User: The binder covers a surface of fungal prefoldin subunit 1 formed by a pair of strands and the neighboring helices.

Target: MSMNNEALQKVFQEISQKKAFAEQQLVIVRQQKVARTREGRMLQLTASEVSSLPSDTKVYEGVGKMFVCTPIPDVQNRLKAESEALTKEMANLEKKEDYLEKTYTNSKNSLEQVLKGAS

Starting binder, a 73-residue minibinder: GRYREARRNPDGTLPFEPRTIDGVEVLVWPDDVPEEDLYAPPDDPPPAPYAFLPSYPRGRRILVEVPADEVRQ

The two are predicted to dock like this:
């Protein structure tokens, strides 16, 4: 009896905290997915603009206030590499989202079983 | 649109100085010019031979040399 009440309350609190953490993390992961999707669209737009430039156009890549004249093919290769990196980052975010959704569902089901008193 | 013109000095010249380092042309803006001052004001319409492409992620900016006649067409 005494172990039943105290142990159940502690288990309920731990599962509730796990569920709440998963909910918080899901919000963050979904926001990150939206941001990465927007970045991917901007990379596609930039790559399209570079591809439409005349072949003799001078193009400069910059960080801050320094801009280095760079051949168009090198710019295109760098944009492609950045796009591929975003695709991999998105796949990792989808895996994290899947894990967190399973954590949420498992925690919810466990709480329901505790409330039933059957487990 | 997609292009943002580079800022000009009041006399119409561009504020950067071209340099050549090991055969590579580099454009350098002065250290005391803030990043928001790299772009032409929206209401000042000089045709600029230089414009920035939209390049959002990773802090990368791409500047292109655009002939003045292509700004009209």
């Amino acid at each position: 009896m005494s172990m039943n009440n105290e142990a159940l309350q502690k288990v309920f609190q731990e599962i509730s905290q796990k569920k709440a953490f998963a909910e918080q993390q899901l919000v963050i992961v979904r926001q990150q997915k939206v941001a990465r999707t927007r970045e991917g669209r901007m990379l596609q737009l930039t790559a399209s603009e570079v591809s439409s430039l005349p072949s003799d156009t001078k193009v400069y890549e910059g960080v801050g206030k320094m801009f280095v004249c760079t051949p168009i093919p090198d710019v295109q290769n760098r944009l492609k590499a950045e796009s591929e990196a975003l695709t991999k980052e998105m796949a990792n975010l989808e895996k994290k989202e899947d894990y967190l959704e399973k954590t949420y569902t498992n925690s919810k089901n466990s709480l329901e079983q505790v409330l039933k008193g059957a487990s | 649109g997609r292009y943002r013109e580079a800022r000009r000095n009041p006399d119409g010249t561009l504020p950067f100085e071209p340099r050549t380092i090991d055969g590579v042309e580099v454009l350098v803006w002065p250290d005391d010019v803030p990043e928001e001052d790299l772009y032409a004001p929206p209401d000042d319409p000089p045709p600029a031979p230089y414009a920035f492409l939209p390049s959002y992620p990773r802090g990368r900016r791409i500047l292109v040399e655009v002939p003045a006649d292509e700004v009209r067409q």

How is each mutation judged?

Expert: Each trial is compared with the current lead, initially the starting binder. All structures and outcomes here are computed, not measured.

User: Are L to Y at position 27 and L to M at 63 likely to strengthen binding?

Expert: No, they are predicted to weaken it. Both leucines sit on binder strands that pair with the target's backbone, and both pack against target Y60. The variant has no reliable pose, so neither mutation can be singled out.

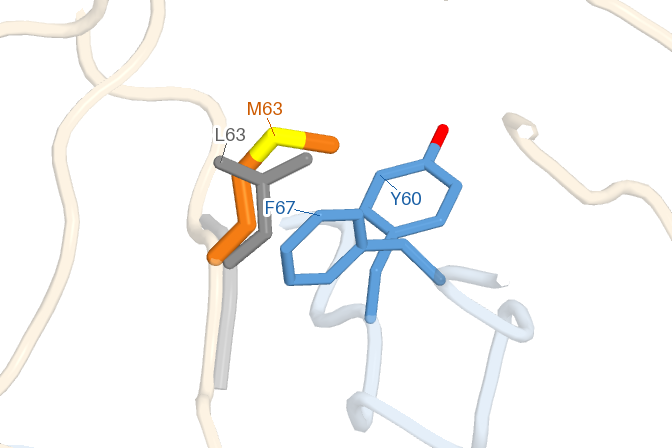
L to M at 63 beside target Y60 and F67, with old side chains gray, new ones orange and target residues blue. Each close-up shows one of several predicted models, with close polar atoms joined by dashes; the discussion ignores those that don't recur across predictions.

User: Where does E to I at position 35 stand against the current lead?

Expert: Level, in the prediction. Neither side chain makes steady target contact from this loop.

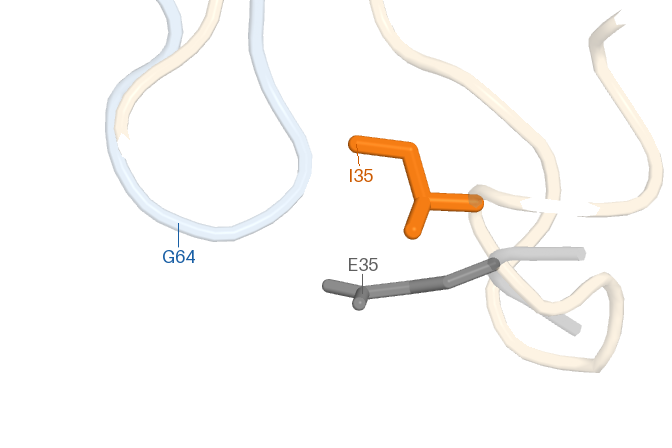
E to I at 35 near target G64.

User: Would V to A at position 28, L to N at 63 and E to N at 70 bind better or worse?

Expert: Worse, as modelled, with no dependable pose. Binder V28 and E70 only graze the target, whereas L63 rests on target Y60 and F67. Polar asparagine may suit those rings poorly, though it isn't tested alone.

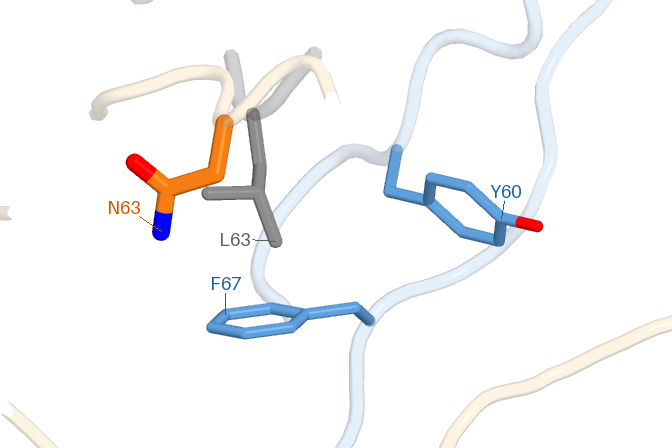
L to N at 63 beside target Y60 and F67.

User: Are L to P at position 14 and Y to P at 56 likely to help?

Expert: Yes, predicted binding improves, and this becomes the current lead. Position 14 makes no steady contact either way. In the binder's loop, Y56 lies against target E39 and M42, while P56 meets M42 and L43. Proline may stiffen the loop against this hydrophobic helical patch, but either mutation could be responsible.

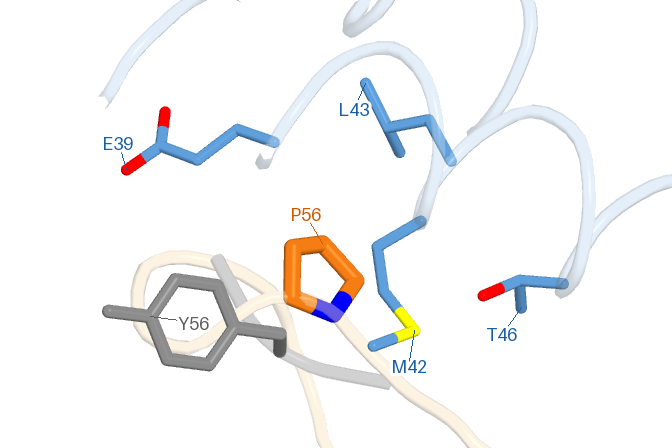
Y to P at 56 with target E39, M42, L43 and T46.

User: Where do E to D at position 25, L to I at 38 and V to I at 64 leave it?

Expert: Level, by prediction. Binder D25 keeps the salt bridge to target K58 and the backbone bond to C69. Binder I38 loosens against target F67, while I64 adds target L53 to its V59 contact.

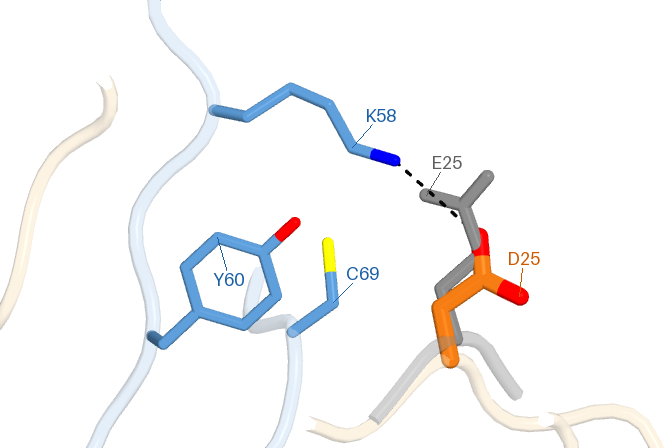
E to D at 25 with target K58, Y60 and C69.

User: Would S to T at position 55 bind better or worse?

Expert: Neither, as computed. Both small loop residues only brush target M42 and T46.

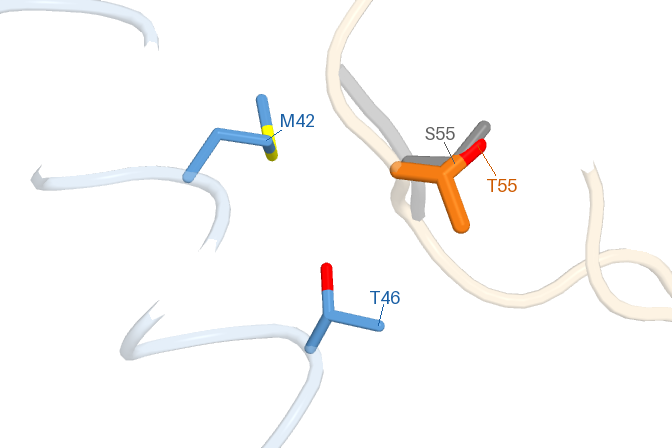
S to T at 55 near target M42 and T46.

User: Are R to D at position 58 and R to Q at 60 likely to strengthen binding?

Expert: No, the prediction is neutral. Binder R58 forms salt bridges with target E39 and E89 but sits near positive R36; aspartate loses these contacts. Binder Q60 gives up a salt bridge to target E61 and hydrogen-bonds to G62 and R78. Relieving repulsion from R78 may offset the losses.

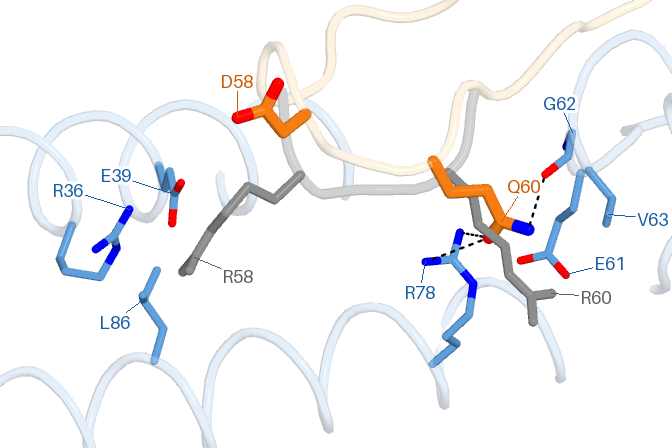
R to D at 58 and R to Q at 60 with target R36, E39, E61, G62 and R78.

User: Where does P to N at position 46 stand?

Expert: Far ahead in predicted binding, so it is carried forward. Neither loop residue steadily touches the target, and binder V64's new packing on target L53 hardly explains so much. A change in the binder's own shape is one possibility.

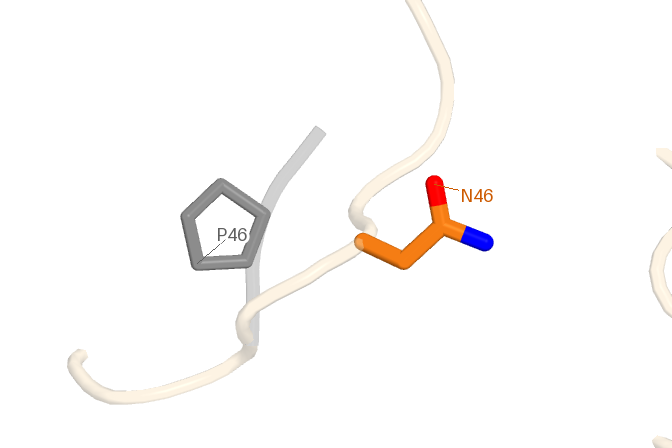
P to N at 46, with no target residue close enough to draw.

User: Would L to Y at position 53 and R to P at 58 bind better or worse?

Expert: Far worse, the prediction says. Binder Y53 packs on target E49 as leucine does, but P58 loses arginine's contacts, and binder P54 shifts from target E49 to M42. The loop may be distorted, by either mutation.

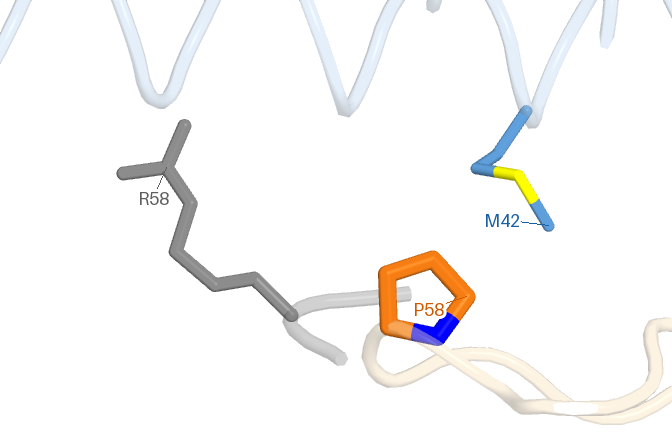
R to P at 58 near target M42, with the old binder laid onto the new pose.

User: Is S to T at position 55 likely to help the current lead?

Expert: No, it is predicted to be neutral here too. Threonine's extra methyl still barely reaches target M42 and T46.

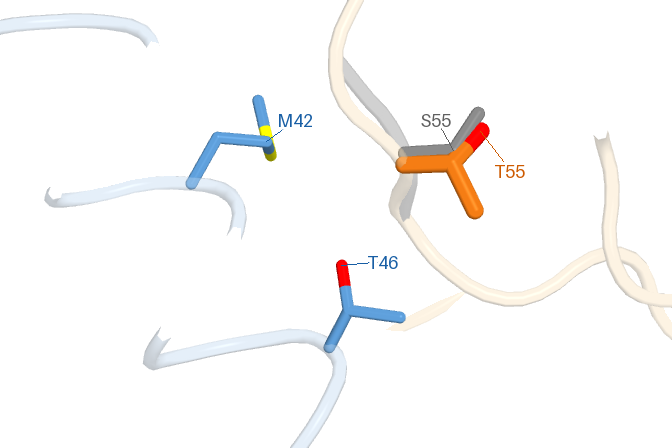
S to T at 55 beside target M42 and T46.

User: Where does E to M at position 25 stand?

Expert: Level, as modelled. Methionine gives up the salt bridge to target K58 and the contacts with Y60, but packs on C69 and keeps its backbone bond. Strand pairing seems to matter more here than charge.

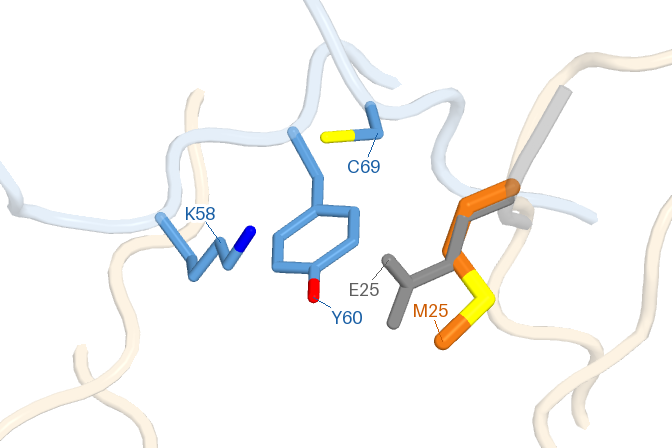
E to M at 25 with target K58, Y60 and C69.

User: Would P to E at position 34 bind better or worse?

Expert: About the same, by prediction. This loop position has no lasting target contact with either residue.

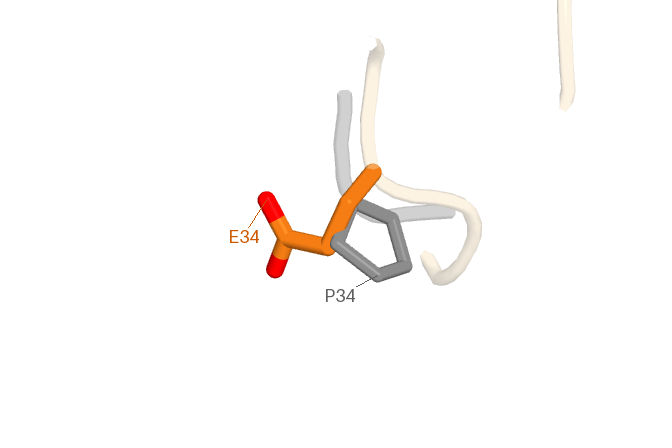
P to E at 34, with no target residue near enough to show.

User: Are R to Y at position 58 and L to F at 63 likely to strengthen binding?

Expert: No, they are expected to weaken it greatly. Binder Y58 loses the salt bridges and only skims target E39. Binder F63 keeps its backbone bond and packs on target Y60 as well as F67, so added contact is no guarantee of improvement.

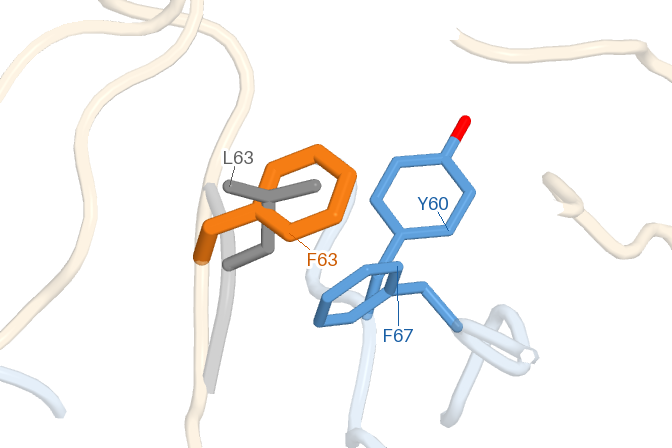
L to F at 63 against target Y60 and F67.

User: Where do R to E at position 58 and I to P at 62 stand?

Expert: Far behind in predicted binding. Binder E58 loses arginine's contacts, and residue 62 trades target L79 for T46. Since aspartate at 58 is tolerated alongside Q60, suspicion leans toward proline, which lacks a backbone NH and suits strands poorly.

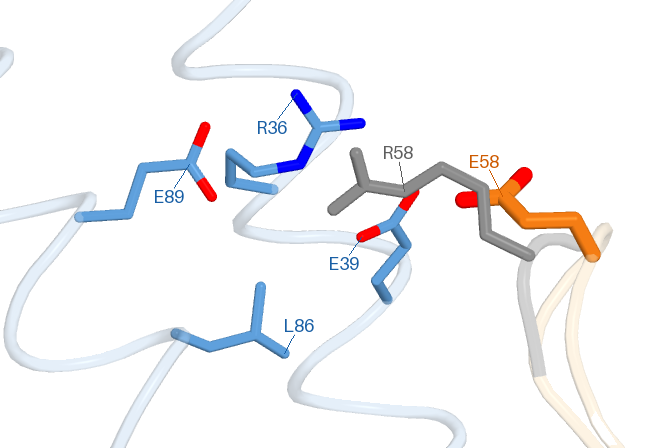
R to E at 58 with target R36, E39, L86 and E89.

User: Would E to A at position 36, S to T at 55 and V to L at 66 bind better or worse?

Expert: Better, as predicted, making this the current lead. Loop positions 36 and 66 have no steady target contact before or after, and 55 still just brushes target M42 and T46. Threonine alone is neutral, which points to the other mutations or the combination; the contacts don't explain the gain.

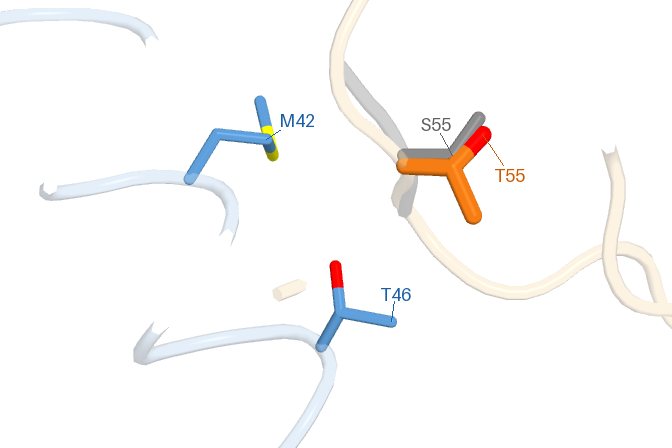
S to T at 55 next to target M42 and T46.

User: Are F to E at position 16, W to R at 29 and P to I at 54 likely to help?

Expert: No, predicted binding drops sharply. Binder E16 loses target F67, and R29 only grazes target K65, where tryptophan covers K65, M66 and F67. Binder I54 loses proline's packing on target L45 and E49 and its backbone bond to T46. Charges probably replace the aromatic rings poorly, though the losses can't be separated.

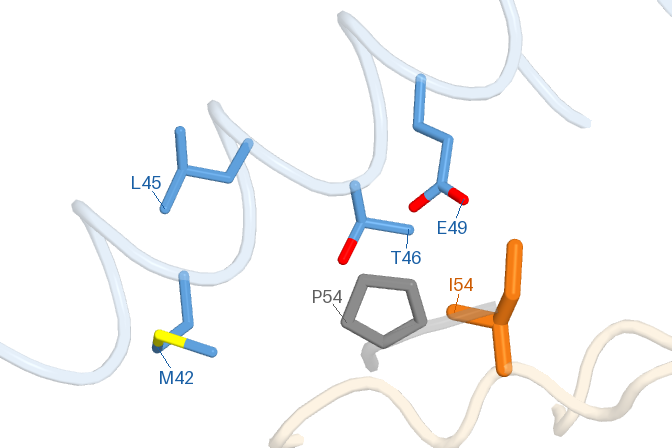
P to I at 54 with target M42, L45, T46 and E49.

User: Where do L to M at position 27, I to F at 62 and E to F at 65 stand?

Expert: Far behind, as computed. All are strand positions. Binder M27 keeps leucine's contacts, while F65 keeps its backbone bond to target K58 but loses the packing. Binder F62 leaves target L79 for T46, V59, E61 and V75, perhaps because the ring is too bulky for isoleucine's place.

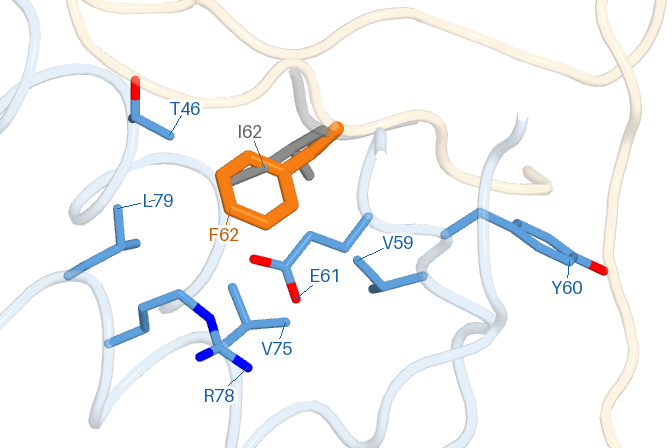
I to F at 62 among target T46, V59, E61, V75 and L79.

User: Would F to I at position 16, L to F at 27 and F to L at 52 bind better or worse?

Expert: Far worse, by prediction. Binder I16 loses target F67, L52 still touches it, and F27 adds it to Y60. Binder D31 and V33 also lose backbone hydrogen bonds with target K65. Reshaping the cluster around target F67 may disturb the adjoining loop.

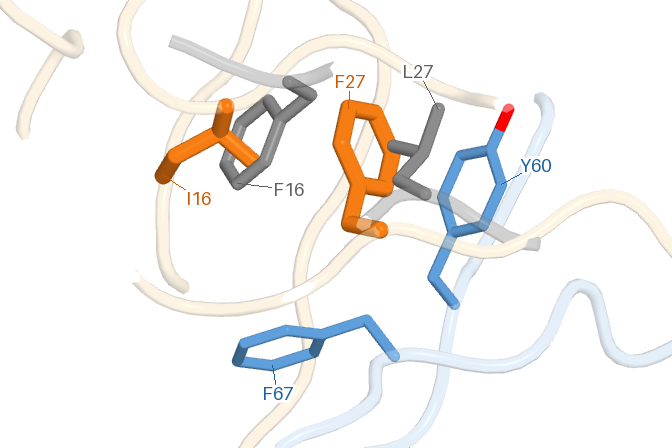
L to F at 27 and F to I at 16 with target Y60 and F67.

User: Which design comes out best, and what does this target want?

Expert: The best carries P14, A36, N46, T55, P56 and L66. It is predicted to bind far better than the start, with a confidently modelled interface.

Final binder: GRYREARRNPDGTPPFEPRTIDGVEVLVWPDDVPEADLYAPPDDPNPAPYAFLPTPPRGRRILVELPADEVRQ

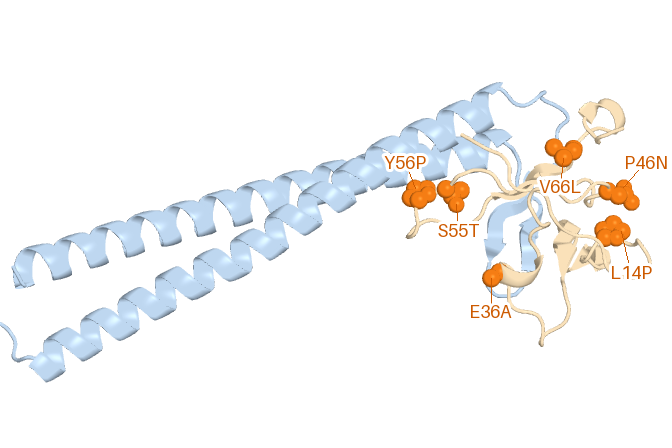
The final complex, target pale blue and binder pale orange, with side chains that differ from the start as orange spheres.

The predictions favor backbone pairing along both target strands: binder 25 and 27 with target C69 and F67, and binder 61, 63 and 65 with target G62, Y60 and K58. Around target Y60 and F67, they favor keeping leucines at binder 27 and 63 and aromatics at 16, 29 and 52. Against the helices, they favor prolines at binder 54 and 56 and isoleucine at 62.

Charge appears negotiable at binder 25, and at 58 and 60 when changed together. The largest predicted gain comes from asparagine at 46, away from the interface, so such loops deserve exploring.

The changes to avoid are bulkier residues at 27, 62 or 63, proline at 62, and removal of the aromatic rings, although the evidence against each comes only from combined mutations.